# Editing an antibody Fv against arsenate reductase

The surface this Fv covers on arsenate reductase is a patch of beta strand bordered by loops and helices. It is rich in glutamate and lysine, with some hydrophobic side chains among the charges. Nothing here is measured at the bench: the structures and outcomes all come from computational prediction.

Target sequence: MERSKEMVVLQKGILFLCTGNSCRSQIAEGFARKILPKNMEIFSAGLEAKGIHPIAIKVMQEVGIDISKQESKNISEIPIGEIDIVITLCRDAAENCPVFPDKVERIHWAIEDPLLLRRREVKKKLLRHSGEFGTILNPI

Starting Fv: VH: EVQLVQSGAEVKKPGASVKVSCKASGYRKHLRRSYWVRQAPGQGLEWIGEIDTKYGDTNFNEKFKSRATLTVDTSTSTAYLELSSLRSEDTAVYYCARGVGFAYWGQGTLVTVSS VL: DIQMTQSPSSLSASVGDRVTITCKASQNIYNVLAWFQQKPGKAPKGLIRSASTLLSGVPSRFSGSGSGTDFTLTISSLQPEDFATYYCQQSYDYPYTFGQGTKVEIK

The predicted pose of the binder on its target:
């Protein structure tokens, strides 16, 4: 019988959700794109799209990640049928998150200062989940 | 509901090139991976390659890598497959697909390569 | 390359039958397997991804199971619109590969 070290499932959709989709969720999307397998679909959205904040682009560029082509979007623009995991990044998003199909795992990250979020933190948070997502990144 | 619309059928001579387009509309334009698959008459499905429609990163089936080019026009949400040095065995229906698990498919583009 | 082998290559069945199609990978692909339906002259239609996740709009009579190398698509009660060719596909490793297909015909 195989143990918890099975290979990561590579065909998943992940959504990072915050209020405005201007900073936290954009940064999380950028780091996740570098961390997760290429055949995953990675989205970010907001309850009310406010445009990508220039500071998010700047801080990501400083760590060698170009997010300038990412878009700020309302969650209504997201292909919900493609989502397996929703990660809310602020209390407002967690409390006002739209209803998703029962198959979708909901996870909350309490990110108070988006500018302190780093690649290492995103990887660590992804690795700590015990659900299907934790298996994706760390089969052990 | 899902709109991946491909360009029309093409008839080509051996040695020519063909360029097939695939326009995404609605919320499907936010799906970043664009996949390309072909099906020769009476045959199964064959993966050609894929492109990240935001950043242009590509991966190819080695069988096609020397002859296939994948590009994207982000302003129109349109992906392109160009296949050069066509042979008769390249006669097939060419499909674009998007989504986790290749969930959404274009209608297909018949490319006929004949003398 | 990872070879995907479907069984049977074809089958005949009646409306209401339970239909089972198998797909075997030449190496461990975990659960990174999708199933498609294709009718003549039409594009493939996605049914299942990640071995068992039913895609949006797909009837609940379709189900998938398995992991590792052995996978199954089941149609619990075959309907007239289910007569088609079914393909499995792995997207675990490049190049992505499809099974040869299973044609389901009316008896």
């Amino acid at each position: 019988m195989e143990r918890s070290k099975e290979m990561v499932v590579l065909q998943k959709g992940i959504l990072f959700l915050c209020t405005g989709n201007s900073c936290r969720s954009q940064i999380a999307e950028g780091f996740a794109r570098k961390i997760l397998p290429k055949n995953m679909e990675i989205f970010s959205a907001g309850l009310e799209a406010k445009g990508i904040h220039p500071i998010a682009i700047k801080v990501m560029q400083e760590v060698g990640i170009d997010i300038s082509k990412q878009e700020s979007k309302n969650i209504s623009e997201i292909p919900i049928g493609e989502i397996d995991i929703v990660i809310t990044l602020c209390r407002d998003a967690a409390e006002n998150c739209p209803v998703f199909p029962d198959k979708v795992e909901r996870i909350h990250w309490a990110i108070e200062d988006p500018l302190l979020l780093r690649r290492r933190e995103v990887k660590k948070k992804l690795l700590r989940h015990s659900g299907e997502f934790g298996t994706i990144l760390n089969p052990i | 509901e899902v709109q991946l619309v491909q360009s029309g059928a093409e008839v080509k001579k051996p040695g020519a090139s063909v360029k097939v387009s695939c326009k995404a509309s609605g919320y499907r334009k936010h799906l970043r991976r664009s996949y390309w698959v072909r099906q020769a008459p009476g045959q199964g499905l064959e993966w050609i390659g894929e492109i990240d429609t935001k950043y242009g990163d590509t991966n190819f089936n080695e069988k096609f890598k020397s002859r296939a080019t994948l590009t994207v026009d982000t302003s129109t949400s349109t992906a392109y497959l160009e296949l050069s040095s066509l042979r008769s065995e390249d006669t097939a229906v060419y499909y674009c697909a998007r989504g986790v698990g290749f969930a959404y498919w274009g209608q297909g583009t018949l490319v006929t390569v004949s003398s | 390359d990872i070879q995907m082998t479907q069984s049977p290559s074809s089958l005949s069945a009646s409306v209401g039958d339970r239909v089972t199609i198998t797909c075997k990978a030449s190496q461990n692909i975990y659960n990174v397997l999708a199933w498609f339906q294709q009718k003549p002259g039409k594009a493939p239609k996605g049914l299942i991804r990640s071995a068992s996740t039913l895609l949006s709009g797909v009837p609940s009579r379709f189900s998938g199971s398995g992991s590792g190398t052995d996978f199954t698509l089941t149609i619990s009660s075959l309907q007239p619109e289910d007569f088609a060719t079914y393909y499995c596909q792995q997207s675990y490793d490049y190049p992505y590969t499809f099974g040869q297909g299973t044609k389901v015909e009316i008896k």

Numbering runs sequentially along each chain and follows no antibody scheme. Each mutant is compared with the parent, meaning the best design so far.

## 1. Heavy-chain Y27H/Y55F

The heavy-chain Y27H/Y55F mutant is predicted to bind worse. In the parent, heavy-chain Y27 lies against target E77, I78 and P79, while heavy-chain Y55 meets target R33 and K69 and hydrogen-bonds to the D66 backbone. One ring shrinks and the other loses its hydroxyl, but the mutant cannot be placed reliably, so the cause stays open.

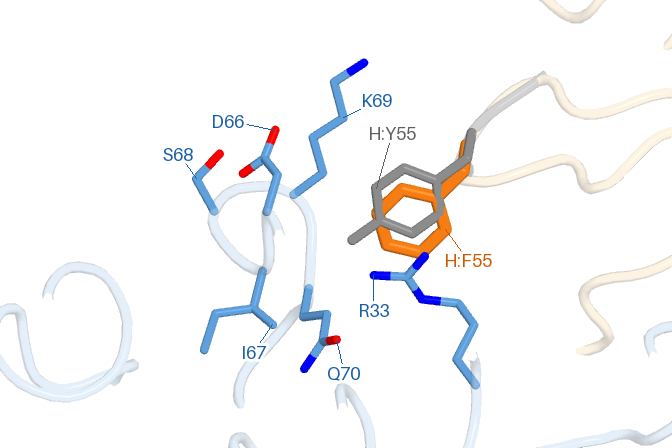
Heavy-chain Y55F, with the old side chain gray, the new one orange, and target residues including R33, D66 and K69 blue. Here and below, any dashes link polar atoms that lie close in one sampled model; the text follows the consensus of the predictions, so the two can differ.

## 2. Heavy-chain L31S/G99R

Heavy-chain L31S/G99R comes out far behind in the prediction, with no dependable binding orientation. The leucine sits among target E41, F43, P79 and E82, and the glycine just grazes the two glutamates. Serine gives up nonpolar surface, and arginine may be too bulky despite its complementary charge. Either could be responsible.

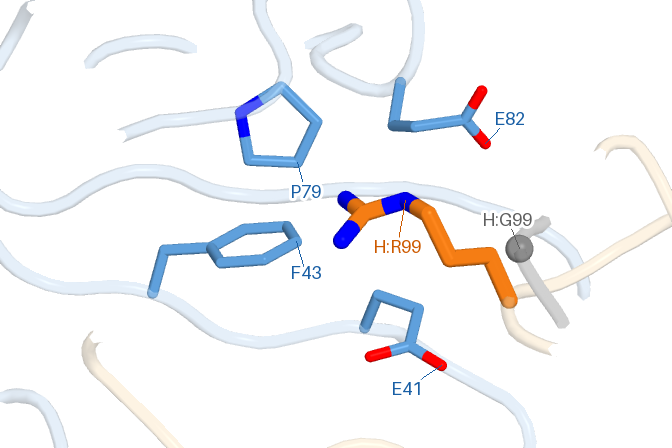
Heavy-chain G99R laid onto the parent's pose, beside target E41, F43, P79 and E82.

## 3. Light-chain Y30R

With light-chain Y30R, the Fv is predicted to bind worse. The tyrosine only brushes target E6, which looks like a possible salt-bridge partner for arginine. The mutant's placement is too uncertain to show such a pair, and the faint original contact does not explain the loss.

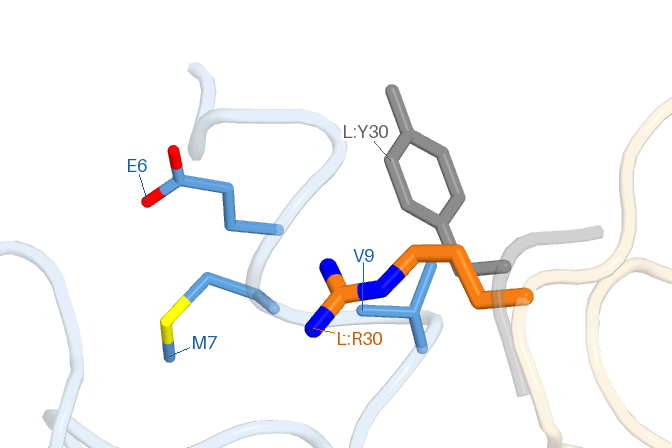
Light-chain Y30R near target E6, M7 and V9.

## 4. Heavy-chain Y35S/V100A

Heavy-chain Y35S/V100A is predicted to bind much worse and yields no trustworthy complex. The valine rests against target Q11, K12 and E41, with its backbone hydrogen-bonded to E82, while the tyrosine skims target N39. Both edits remove bulk, which may leave the interface underfilled or the loops poorly supported. The starting Fv remains the parent.

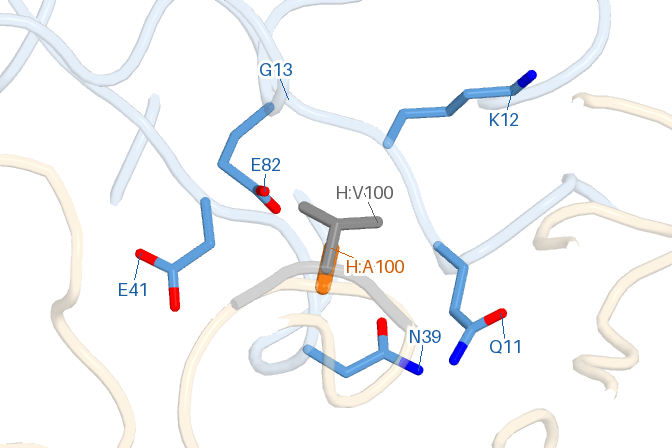
Heavy-chain V100A superimposed on the parent's pose, with target Q11, K12, E41 and E82.

## 5. Heavy-chain R32Q

Heavy-chain R32Q comes out ahead in the prediction and becomes the parent. The arginine forms a salt bridge with target E29, but it also sits beside the positive charge of target R33. Glutamine gives up the bridge, hydrogen-bonds to that R33 and keeps the backbone bond to target E41. Light-chain S50 also gains a backbone hydrogen bond to target Q11.

The likely lesson is that a neutral amide suits a spot between opposite charges, since it can bond with either and repels neither.

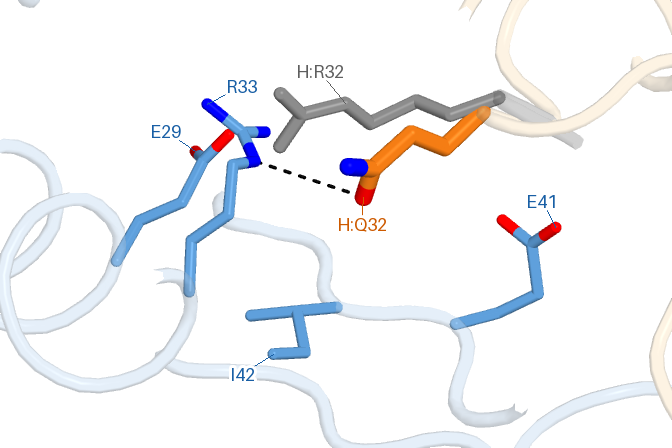
Heavy-chain R32Q among target E29, R33, E41 and I42.

## 6. Heavy-chain L31T/R33Y, light-chain N31Y

Combining heavy-chain L31T/R33Y with light-chain N31Y puts the mutant far behind in the prediction. In the parent, the leucine covers target E41 and F43, and the arginine hydrogen-bonds to the target K38 backbone despite their like charges. The asparagine lightly borders target M7 through Q11. Lost heavy-chain contacts or crowding by the tyrosines could matter, but no reliable structure emerges to tell.

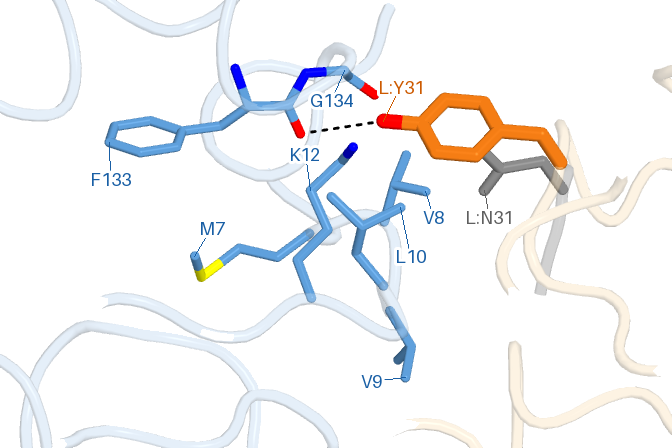
Light-chain N31Y alongside target M7, V8, V9 and L10.

## 7. Heavy-chain Y27F

Heavy-chain Y27F is predicted to bind about as well as the parent, which stays. Phenylalanine retains contact with target E77 and P79 but loses I78 and the hydrogen bond to the S76 backbone. The salt bridge from heavy-chain K54 to target E71 also disappears. The hydroxyl therefore seems dispensable, perhaps because water can satisfy its partner equally well.

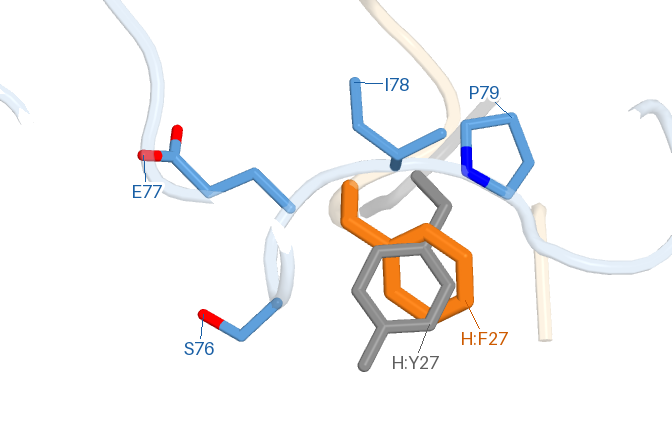
Heavy-chain Y27F beside target S76, E77, I78 and P79.

## 8. Heavy-chain Q32R/G101P

The heavy-chain Q32R/G101P mutant is predicted to bind far worse, and its position on the target is unresolved. It trades the glutamine bonded to target R33 for the arginine that already proved less favorable. Proline replaces a glycine at the edge of target Q11 and may add to the damage by restricting the CDR-H3 backbone.

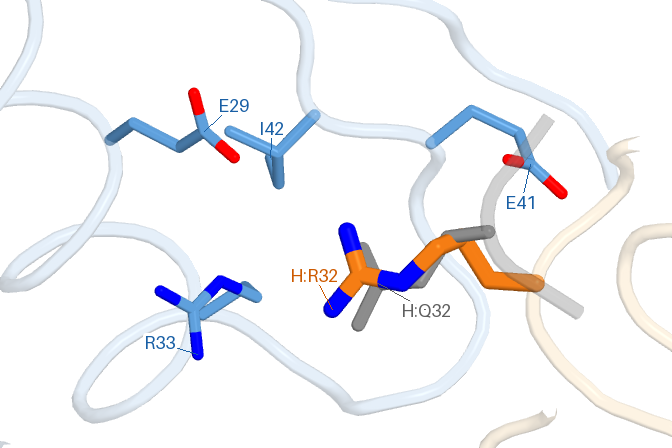
Heavy-chain Q32R with target E29, R33, E41 and I42.

## 9. Heavy-chain Y27F/K54D, light-chain Y30L

Heavy-chain Y27F/K54D plus light-chain Y30L comes out level in the prediction and is not kept. The charge reversal exchanges a salt bridge with target E71 for one with target R33. The phenylalanine retains only target P79, and the leucine meets target L10 where tyrosine met E6. On this mixed surface, gains and losses apparently cancel.

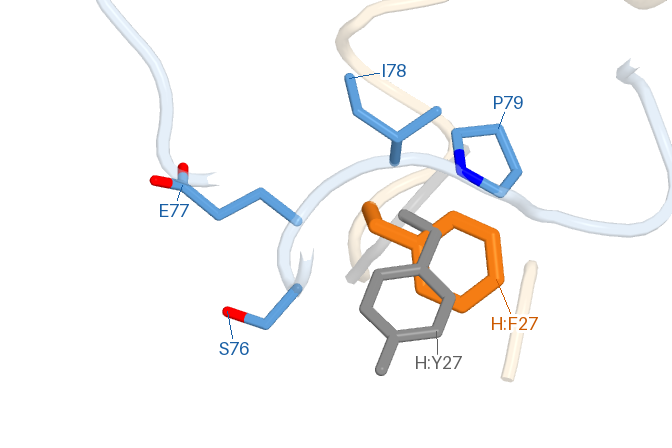
Heavy-chain Y27F in this mutant, next to target S76 through P79.

## 10. Heavy-chain Y104F, light-chain T53V

Predicted binding is essentially unchanged by heavy-chain Y104F with light-chain T53V, so the parent stands. Phenylalanine still leans on target E82 without the tyrosine's hydrogen bond, suggesting that this bond contributes little. Valine, like the threonine before it, hardly reaches target K103.

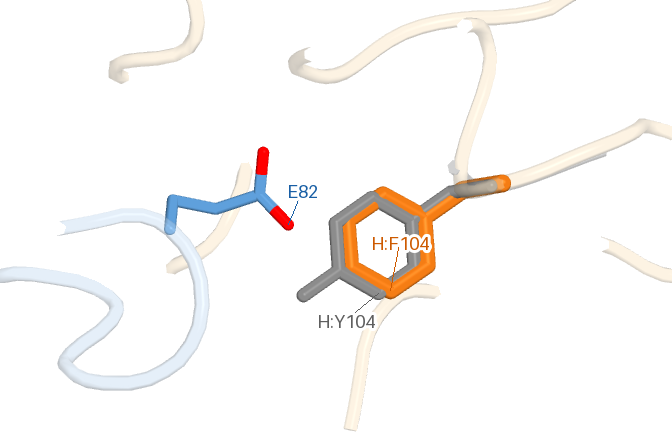
Heavy-chain Y104F next to target E82.

## 11. Heavy-chain Y55M, light-chain Y96P

Pairing heavy-chain Y55M with light-chain Y96P leaves the mutant behind in the prediction. Methionine stays against target R33 but loses K69 and the bond to the D66 backbone. Proline gives up a marginal contact with target N39 and could also distort CDR-L3, which would fit light-chain Y92 losing touch with target L10. The two effects cannot be separated.

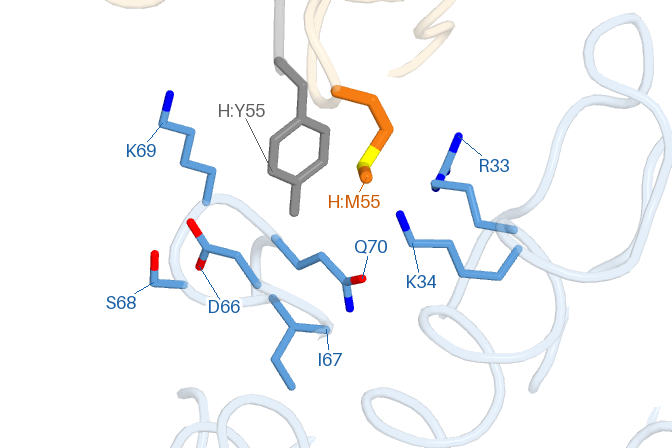
Heavy-chain Y55M near target R33, D66 and K69.

## 12. Heavy-chain L31K/R33K/Y55L

Heavy-chain L31K/R33K/Y55L is predicted to bind much worse, with no credible docked arrangement. The first edit puts a charge where leucine covers target E41 and F43. The second keeps its charge but removes the guanidinium that bonds to the target K38 backbone, and the third takes an aromatic ring away from target R33 and K69. Every mutant so far with a polar replacement for heavy-chain L31 falls far behind, though each carries other edits.

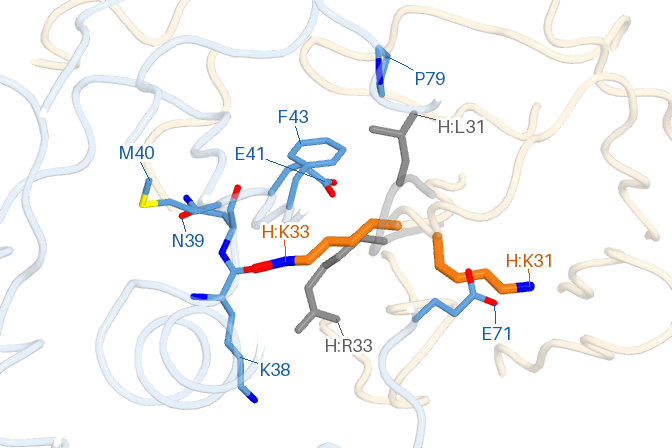
Heavy-chain L31K/R33K with target K38, N39, E41 and F43.

## 13. Heavy-chain L31H/V100I

Heavy-chain L31H/V100I is predicted to bind better, and both edits carry forward. Histidine preserves the contacts with target E41 and F43 and adds a hydrogen bond to E82, plausibly because its ring offers both a flat face and a donor. Isoleucine meets the same target Q11, K12 and E41 as valine and may fill the space more fully.

Nearby, heavy-chain Q32 settles against target E41 and I42, while heavy-chain R33 loses its backbone bond to that E41. The gain cannot be assigned to either edit alone.

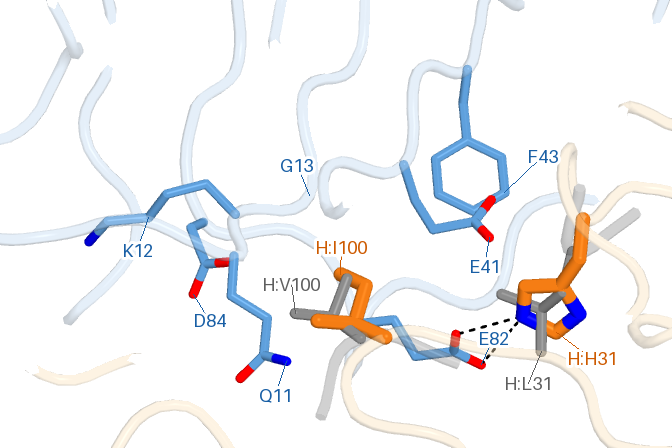
Heavy-chain L31H/V100I among target Q11, K12, E41, F43 and E82.

## 14. Heavy-chain D52E/Y55V/Y104D

Heavy-chain D52E/Y55V/Y104D comes out far ahead in the prediction and becomes the parent. The longer acid at heavy-chain position 52 switches its salt bridge from target R33 to K38. Valine makes only glancing contact with target R33 and D66. Heavy-chain D104 replaces a hydrogen bond to target E82 with a nearby like charge, which would ordinarily be unfavorable.

These local changes do not explain so large a gain. The loops may seat better overall, since heavy-chain H30 now reaches target F43, heavy-chain Q32 hydrogen-bonds to target E29, and the heavy-chain I100 backbone bonds to target E82.

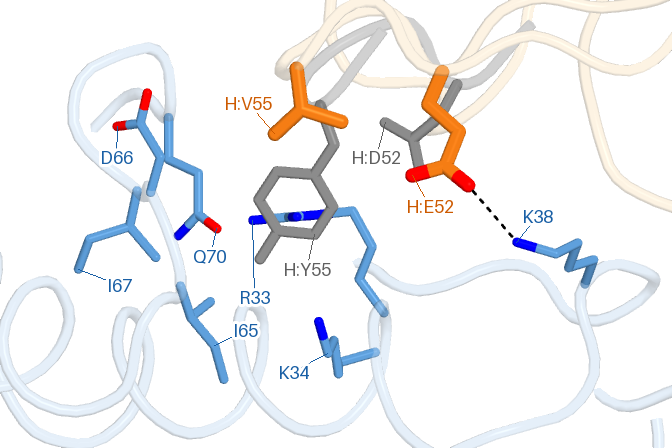
Heavy-chain D52E/Y55V near target R33, K34, K38 and D66.

## 15. Heavy-chain H31Y/I100T

With heavy-chain H31Y/I100T, the Fv is predicted to bind far worse. Tyrosine covers target E41, F43, P79 and E82 but lacks histidine's hydrogen bond. Threonine adds its own bond to target E82 and stays against K12, yet loses Q11 and E41. The bridge from heavy-chain E52 to target K38 goes too. The new polar bond apparently cannot offset these combined losses.

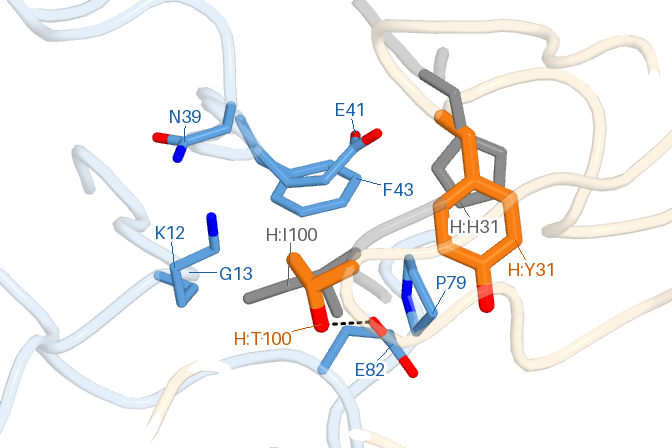
Heavy-chain H31Y/I100T with target K12, E41, F43, P79 and E82.

## What this target wants from a binder

The best design is mutant 14, which is predicted to bind far better than the start and has a confidently modelled interface. It carries heavy-chain L31H/R32Q/D52E/Y55V/V100I/Y104D and the original light chain.

Final Fv: VH: EVQLVQSGAEVKKPGASVKVSCKASGYRKHHQRSYWVRQAPGQGLEWIGEIETKVGDTNFNEKFKSRATLTVDTSTSTAYLELSSLRSEDTAVYYCARGIGFADWGQGTLVTVSS VL: DIQMTQSPSSLSASVGDRVTITCKASQNIYNVLAWFQQKPGKAPKGLIRSASTLLSGVPSRFSGSGSGTDFTLTISSLQPEDFATYYCQQSYDYPYTFGQGTKVEIK

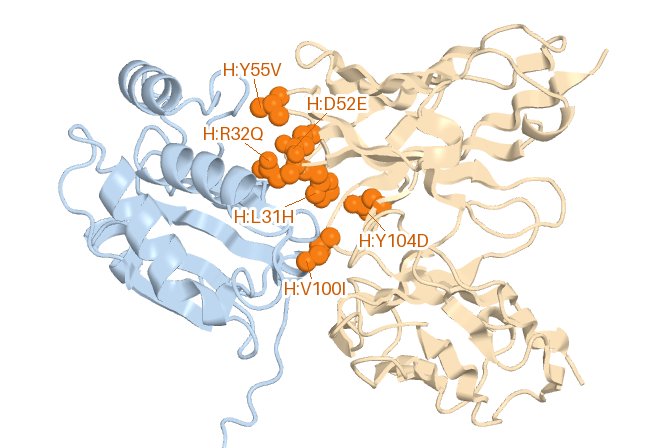
The final complex, with the target pale blue, the binder pale orange and side chains that differ from the start as orange spheres.

The predictions favor a neutral hydrogen-bonding residue at heavy-chain position 32, between target E29 and R33. Glutamine there is the only improvement traced to a single edit. From grouped edits, they favor histidine at heavy-chain 31, lying against target F43 and bonding to E82, and a branched hydrophobe at heavy-chain 100 against target Q11, K12 and E41. Heavy-chain E52, paired with target K38, is favored as a set with heavy-chain V55 and D104.

Light-chain S50 and S91 hydrogen-bond to target Q11, and light-chain R49 pairs with target D84, though no mutant tests them. The hydroxyls of heavy-chain Y27 and Y104 appear optional.

The predictions argue against arginine at heavy-chain 32 or light-chain 30. Less certainly, because the edits come in groups, they disfavor small polar residues or lysine at heavy-chain 31, replacement of heavy-chain R33, a small or polar residue at heavy-chain 100, and proline at heavy-chain 101 or light-chain 96.